# Mutating a minibinder against a DUF2262 protein

A tryptophan sits in a loop of the target, a DUF2262 domain-containing protein from Planctomycetia. Its broad aromatic ring shares the binding site with a stretch of strand and an acidic turn, and the starting binder, 92 residues long, reaches all three.

Target sequence: MKHDTLGEIQRLEGGIFDGVATVRLGRRDIKIQMSCDDQPFETTLELAADVARRLPELDEDAKRVAVADLREVYNNGWNRYDEVQEDGSLEAVSNPPLSEAEFEARLSLDAVNVTGDSMLEFFYDDRGMFWGHAVVVRSSSGVDLREAHAELFG

Starting binder: QSSKLRLQSQGVDWDDPNAWLRIRAPGVGDVFIPREKGQSLKAFVAFAYRVYKKEFPDVPPANASLELLDEAEFEAARARGPVPVITQDTFR

Predicted complex (target, then binder):
């Protein structure tokens, strides 16, 4: 299946996603993964196309949401931990707090999930800030990210 | 970046006798370990390390972590999906 904006779309059966497209963000290929939920595929497809058209701006906006919601979560907790020995002994470690720019610079978009007619999830690689949890920016208002929130998944 | 197994205990009392340790291996799986009655923190963590080594032998320490959870956090994890549990009695 081909789409003027999304290019080649792989339709899927029997899994979580009903379709996958690959779009460019800078030098990277980003997967846009579509789940119709209870909507016509064309409805979900048009939301995915809206994401693709605006991807650089949405990536920038989603990163700002992640900075706003999660930078202090990192600086007040996840930057501190104990290293574990086999005998159960612990050694405390404290990493420096990150500025907004430093936190943002560690985020790289991996994929965007598009569900139904209005749900977006931006999945970020975080370079280990949250120890293998995914950084996810969720919107229930489509490409309007003003009420989007970031959270840790996993 | 640490090459050692890491432990996070965000806001959980280290002396909580009803604590859990979650072993996280992203992309591979999770295991949950309840603290045994009277078990010291050191013994609890040591047991969790042994479970990590046996259950995740192909996961380097840098790619796994331990997380200290209270009972409410464990119940929240159970509500989200399967929670494999290993105890001292079942590990042998």
């Amino acid at each position: 299946m081909k789409h003027d904006t999304l290019g080649e779309i792989q339709r899927l059966e029997g899994g979580i996603f009903d379709g996958v497209a690959t779009v460019r963000l800078g030098r990277r290929d980003i997967k846009i993964q579509m789940s119709c939920d209870d909507q016509p595929f064309e409805t979900t497809l048009e939301l995915a196309a809206d994401v693709a058209r605006r991807l650089p701006e949405l990536d920038e906006d989603a990163k700002r949401v992640a900075v706003a919601d999660l930078r202090e979560v990192y600086n007040n907790g996840w930057n501190r931990y104990d290293e574990v020995q086999e005998d159960g002994s612990l050694e405390a470690v404290s990493n420096p707090p990150l500025s907004e720019a430093e936190f943002e610079a560690r985020l790289s978009l991996d994929a965007v999930n598009v569900t139904g007619d209005s749900m977006l999830e931006f999945f970020y690689d975080d370079r280990g800030m949250f120890w293998g949890h995914a950084v996810v920016v969720r919107s229930s208002s489509g490409v309007d990210l003003r009420e989007a929130h970031a959270e840790l998944f996993g | 970046q640490s090459s050692k197994l890491r432990l996070q205990s965000q806001g959980v009392d280290w002396d909580d006798p009803n604590a859990w340790l979650r072993i996280r291996a992203p992309g591979v799986g999770d295991v949950f370990i309840p603290r045994e009655k009277g078990q010291s923190l050191k013994a609890f963590v040591a047991f969790a390390y042994r479970v990590y080594k046996k259950e995740f032998p192909d996961v380097p320490p840098a790619n796994a972590s331990l997380e200290l959870l209270d009972e409410a956090e464990f119940e929240a994890a159970r509500a989200r999906g399967p929670v494999p549990v290993i105890t001292q009695d079942t590990f042998r």

Every structure here is computed, and each change in binding reflects a model's assessment of the interface rather than a measurement. All mutations are in the binder, and each candidate is compared with the current lead, initially the starting design.

## Arginine in place of Lys53, tryptophan in place of Glu67

What happens when the binder's first helix and third strand change together?

Prediction: The candidate comes out behind and is dropped. Lys53 forms a salt bridge with target Glu86, while Glu67 only grazes target His133. The model cannot place the mutant with confidence, so its contacts cannot tell us which mutation is responsible.

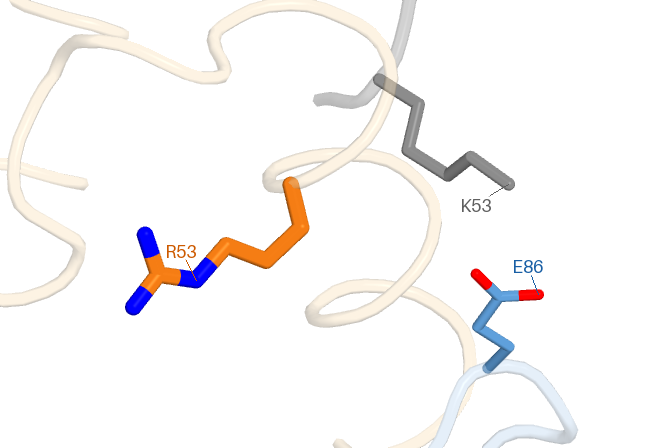
Arginine in place of Lys53 near target Glu86, with the old side chain gray, the new one orange and the target blue. These views use one predicted model apiece and draw its polar contacts as dashes; the text goes by what most predictions agree on, which may be fewer bonds.

## Arginine in place of Trp14, methionine in place of Gly27

How do these two loop mutations fare?

Prediction: The pair is beneficial and becomes the current lead. Position 14 trades packing on target Leu90 for a salt bridge with target Asp82. Glycine had no steady contact, whereas methionine's flexible, nonpolar chain settles against target Phe153 and Gly154. Binder Pro26 and Gln10 also gain contacts. Either mutation could account for the improvement.

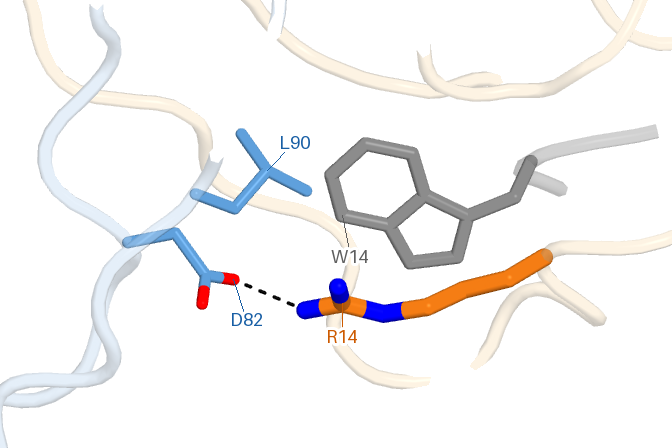
Arginine in place of Trp14, with target Asp82 and Leu90.

## Methionine in place of Leu66

Does a more flexible side chain in the third strand matter?

Prediction: The effect is neutral, so Leu66 stays. Both residues rest against target Val84, suggesting that either hydrophobic shape serves. Elsewhere, binder Gln8 and Arg24 gain hydrogen bonds to the target's backbone while Gln10 loses one.

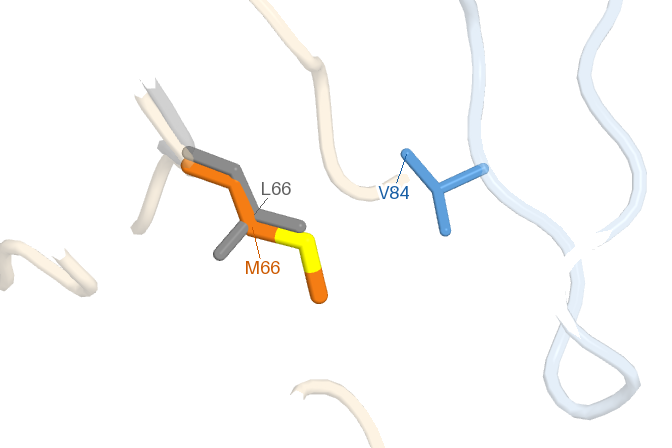
Methionine in place of Leu66 beside target Val84.

## Leucine in place of Lys4

What does removing a charge from the N-terminal loop do?

Prediction: Leucine is tolerated, though not adopted. Like lysine, it lies against target Glu83. The lysine makes no salt bridge there, so its hydrocarbon portion probably supplies the contact.

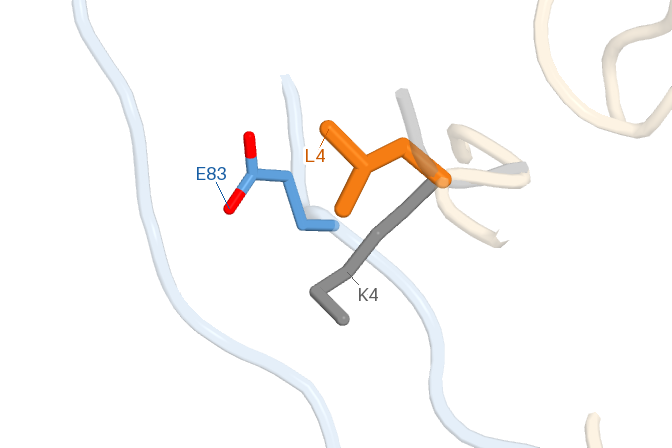
Leucine in place of Lys4 beside target Glu83.

## Histidine in place of Arg24

How does a shorter side chain do in the first strand?

Prediction: This candidate is more likely to bind, by the model, and takes over as the current lead. In the previous lead, Arg24 simply leans on target His133, whereas histidine forms a hydrogen bond with it. A compact ring that can donate or accept such bonds may suit this neighbor better. The gain comes even though binder Gln10 loses its bond to target Asn76.

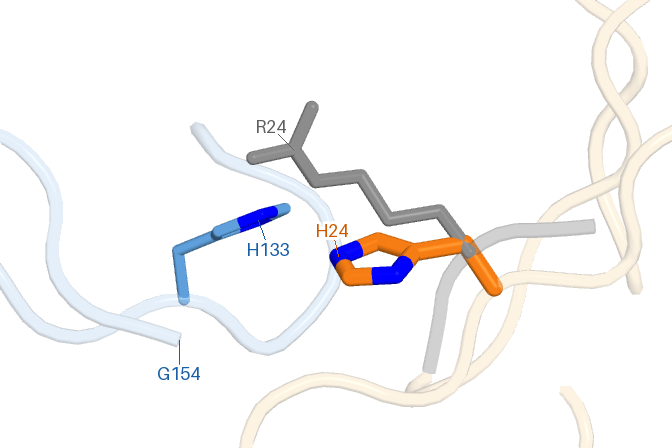
Histidine in place of Arg24, with target His133 and Gly154.

## Lysine in place of Gln1, glutamate in place of Leu7

What follows from adding two charges to the N-terminal loop?

Prediction: The candidate comes out level, and the lead is unchanged. Position 1 goes from glancing contacts to no steady ones. Leu7 covers target Leu90 and makes a backbone hydrogen bond with target Asp82; glutamate gives up both and brings its negative charge close to that aspartate. The contacts do not explain why this is tolerated.

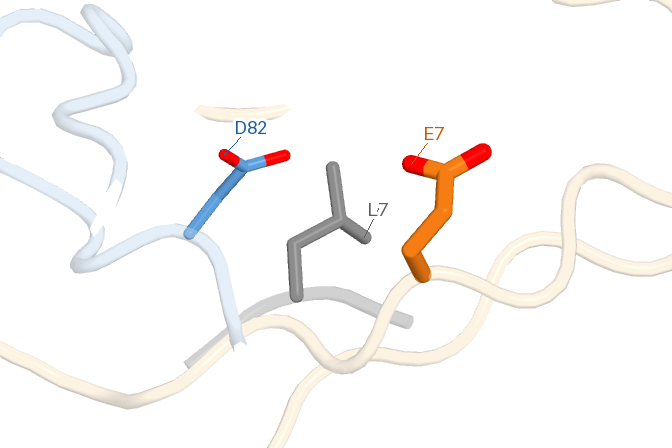
Glutamate in place of Leu7 near target Asp82.

## Proline in place of Leu7, alanine in place of Val45

How does the binder respond to a stiffer loop and a smaller helix residue?

Prediction: The combination is damaging and is discarded. Pro7 lies against target Arg80 and Tyr81 instead of Asp82 and Leu90. The loop slips, with binder Ser3 replacing Leu5 as the backbone partner of target Val84, and contacts with target Glu83 disappear. Proline's constrained backbone and missing amide hydrogen could cause that shift. However, Ala45 also loses valine's contact with Val84, so the blame may be shared.

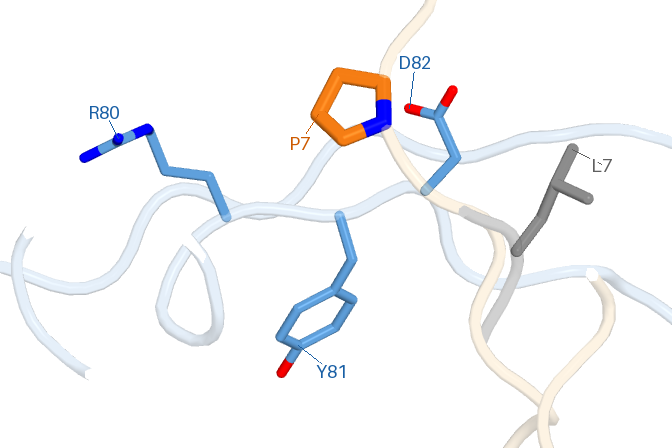
Proline in place of Leu7, with target Arg80, Tyr81 and Asp82.

## Serine in place of Arg14, arginine in place of Lys42

What if a loop loses an arginine and the first helix gains one?

Prediction: Expected binding stays about the same, and neither mutation is kept. Ser14 loses the salt bridge to target Asp82. Arg42 preserves lysine's bridge to target Asp87 and adds a bond to its backbone, while leaving target Ser89. Either the changes offset each other or the Asp82 bridge contributes little.

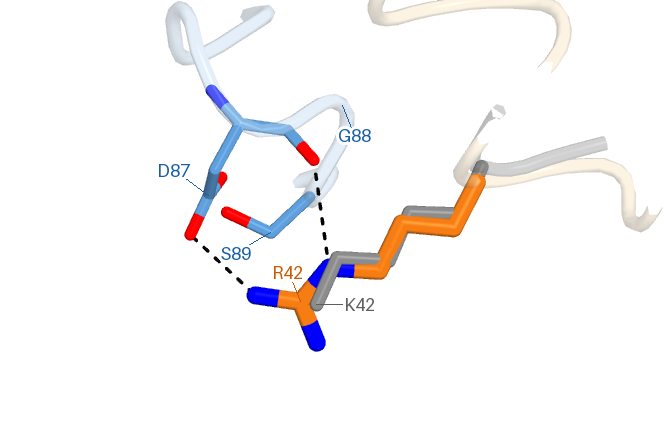
Arginine in place of Lys42, with target Asp87, Gly88 and Ser89.

## Arginine in place of Met27

How does a charged side chain fare in this loop?

Prediction: The swap is neutral, so Met27 remains. Arginine keeps the contact with target Phe153 and exchanges those with Ala134 and Gly154 for a hydrogen bond to the backbone of target Gly132. Reach may matter more here than strict hydrophobicity.

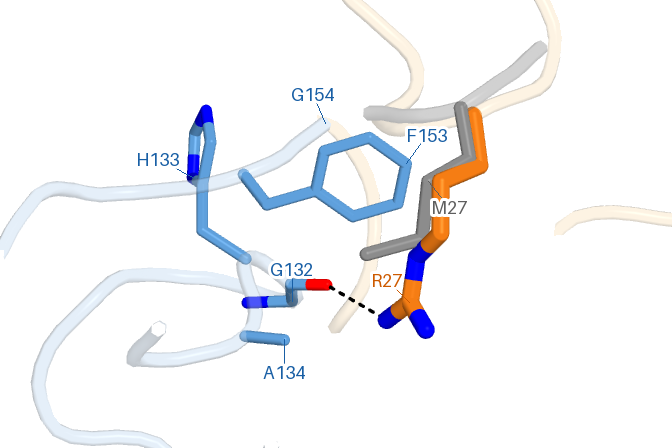
Arginine in place of Met27, with target Gly132, His133, Ala134 and Phe153.

## Isoleucine in place of Arg14, lysine in place of Pro26

What do these two loop substitutions do together?

Prediction: They are deleterious, and the current lead stands. Ile14 loses the bridge to target Asp82, but so did serine in a tolerated candidate. Lys26 still touches target Gly132 and His133, swaps Gly154 for Ala134, and bonds to the His133 backbone. Losing proline's rigidity might outweigh the new contacts, though this pairing cannot establish that.

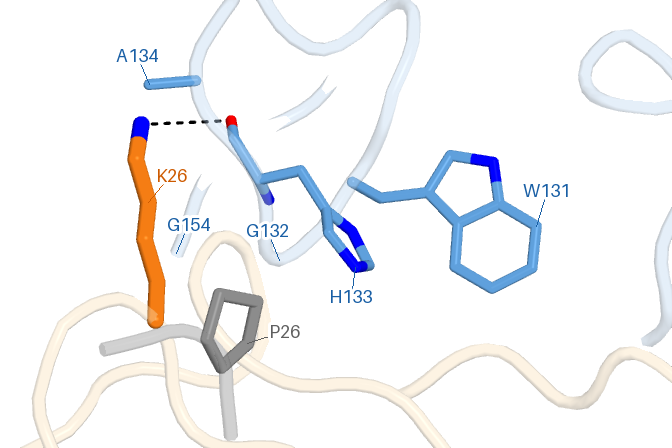
Lysine in place of Pro26, with target Trp131, Gly132, His133, Ala134 and Gly154.

## Isoleucine in place of Asn63

What does a hydrophobic residue do just before the third strand?

Prediction: By the model, this candidate is less likely to bind, so Asn63 stays. Asparagine only brushes target Trp131 and Gly132, while isoleucine sits firmly against Gly132. Closer contact does not explain the setback; the branched, nonpolar side chain may suit the binder's loop poorly.

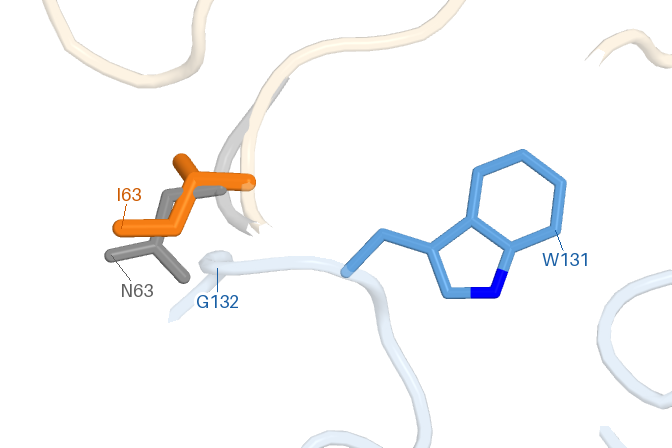
Isoleucine in place of Asn63, with target Trp131 and Gly132.

## Threonine in place of Ser2, phenylalanine in place of Leu5

Do larger residues near the N-terminus make a difference?

Prediction: Both are tolerated together, without displacing the lead. Thr2 loses serine's contacts with target Tyr81 and Glu83, including a hydrogen bond. Phe5 retains leucine's packing and backbone bond with target Val84, which may be the more important connection.

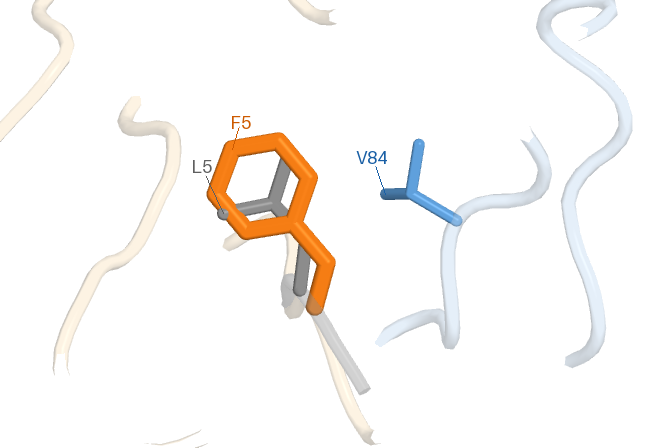
Phenylalanine in place of Leu5 beside target Val84.

## Glycine in place of Arg6, valine in place of Leu41

What comes of trimming one loop residue and one helix residue?

Prediction: The candidate falls behind and is set aside. Arg6 lies against the rings of target Tyr81 and Trp131, which glycine has no side chain to cover. Position 41 loses only a faint contact with target Leu90. That makes glycine the likelier cause, although valine could also disturb the binder's fold.

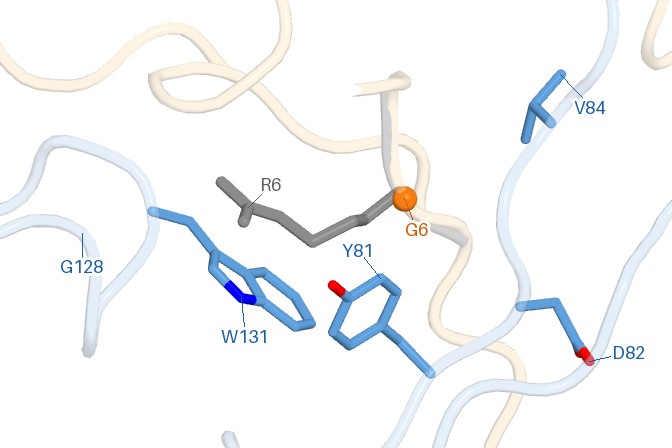
Glycine in place of Arg6, with target residues including Tyr81 and Trp131.

## Aspartate in place of Asn63, glutamine in place of Glu75

Does adding an acid in a loop and removing one from the second helix matter?

Prediction: The result is neutral, and neither is carried forward. Position 75 has no steady target contact in either form. Asp63 rests on target Gly132 as isoleucine did, suggesting that a small polar residue is the more comfortable fit.

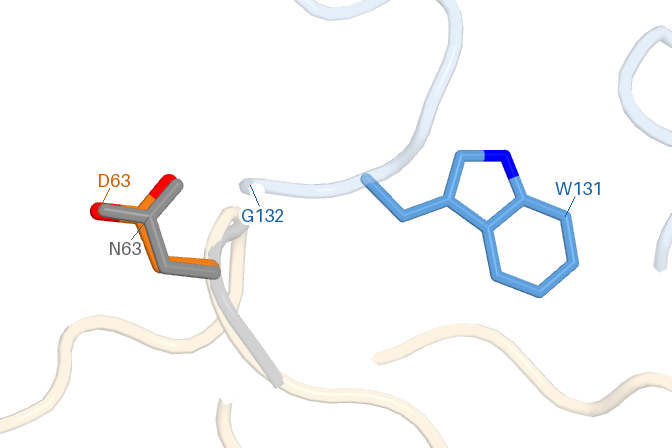
Aspartate in place of Asn63, with target Trp131 and Gly132.

## Methionine in place of Leu7, glutamate in place of Pro82

How do mutations in loops near opposite ends of the binder fare?

Prediction: This pair is advantageous and becomes the current lead. Met7 keeps the backbone bond to target Asp82 and the packing on target Leu90. Binder position 82 makes no steady contact before or after, and binder Met27 and Val45 each lose a contact. Nothing in these contacts accounts for the gain, so neither mutation can claim it.

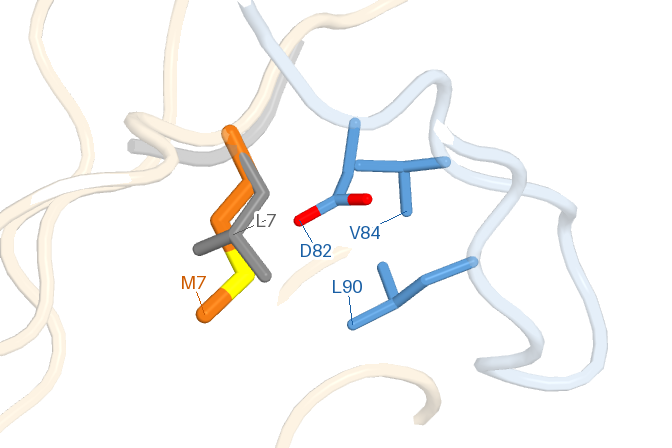
Methionine in place of Leu7, with target Asp82, Val84 and Leu90.

## Valine in place of Arg6, tyrosine in place of Ala62

What happens when one loop residue shrinks and another grows?

Prediction: The candidate finishes about even, leaving the lead in place. Val6 loses arginine's hydrogen bond to target Gly128 but still covers Tyr81 and Trp131, suggesting that packing matters more than charge here. Tyr62, like alanine, only skims target Trp131 and Gly132. Binder Lys53 loses its salt bridge, and Ser65 its contact with Trp131.

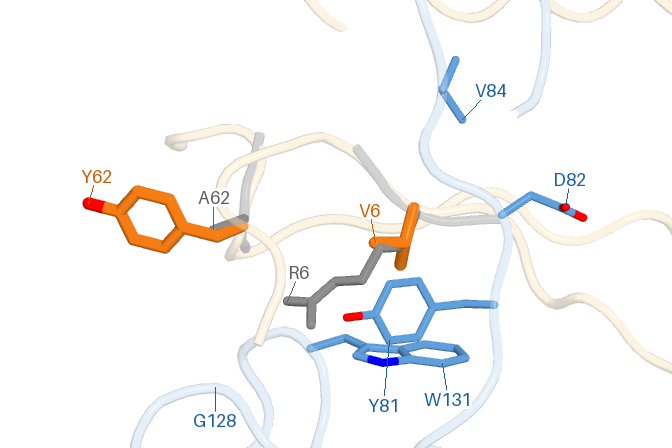
Valine in place of Arg6 and tyrosine in place of Ala62, with target residues including Tyr81, Trp131 and Gly132.

## The resulting design

The best design carries Met7, Arg14, His24, Met27 and Glu82. It comes out far ahead of the starting binder in the prediction, with a confidently modelled interface.

Final binder: QSSKLRMQSQGVDRDDPNAWLRIHAPMVGDVFIPREKGQSLKAFVAFAYRVYKKEFPDVPPANASLELLDEAEFEAARARGEVPVITQDTFR

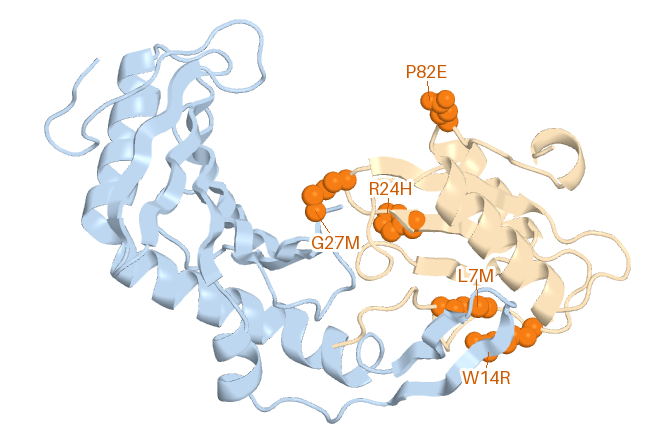
The final complex, with the target pale blue, the binder pale orange and the mutated side chains as orange spheres.

## What this target wants

The predictions favor a binder loop running along the target's strand, with backbone bonds from binder positions 5 and 7 to target Val84 and Asp82. They favor hydrophobic residues at binder positions 5, 7 and 66, and a side chain at 6 that covers target Tyr81 and Trp131.

Around target His133 and Phe153, the favored binder arrangement is histidine at 24, proline at 26 and a long side chain at 27. Histidine is the only improvement isolated by a single mutation. Binder Arg14, Lys42 and Lys53 meet target Asp82, Asp87 and Glu86, although the bridges from 14 and 53 can each be lost in tolerated candidates.

The predictions argue most directly against isoleucine at binder position 63, where small polar residues do better. Glycine at 6, proline at 7, lysine at 26 and the Arg53 and Trp67 combination also call for caution, though these mutations are only tested in pairs.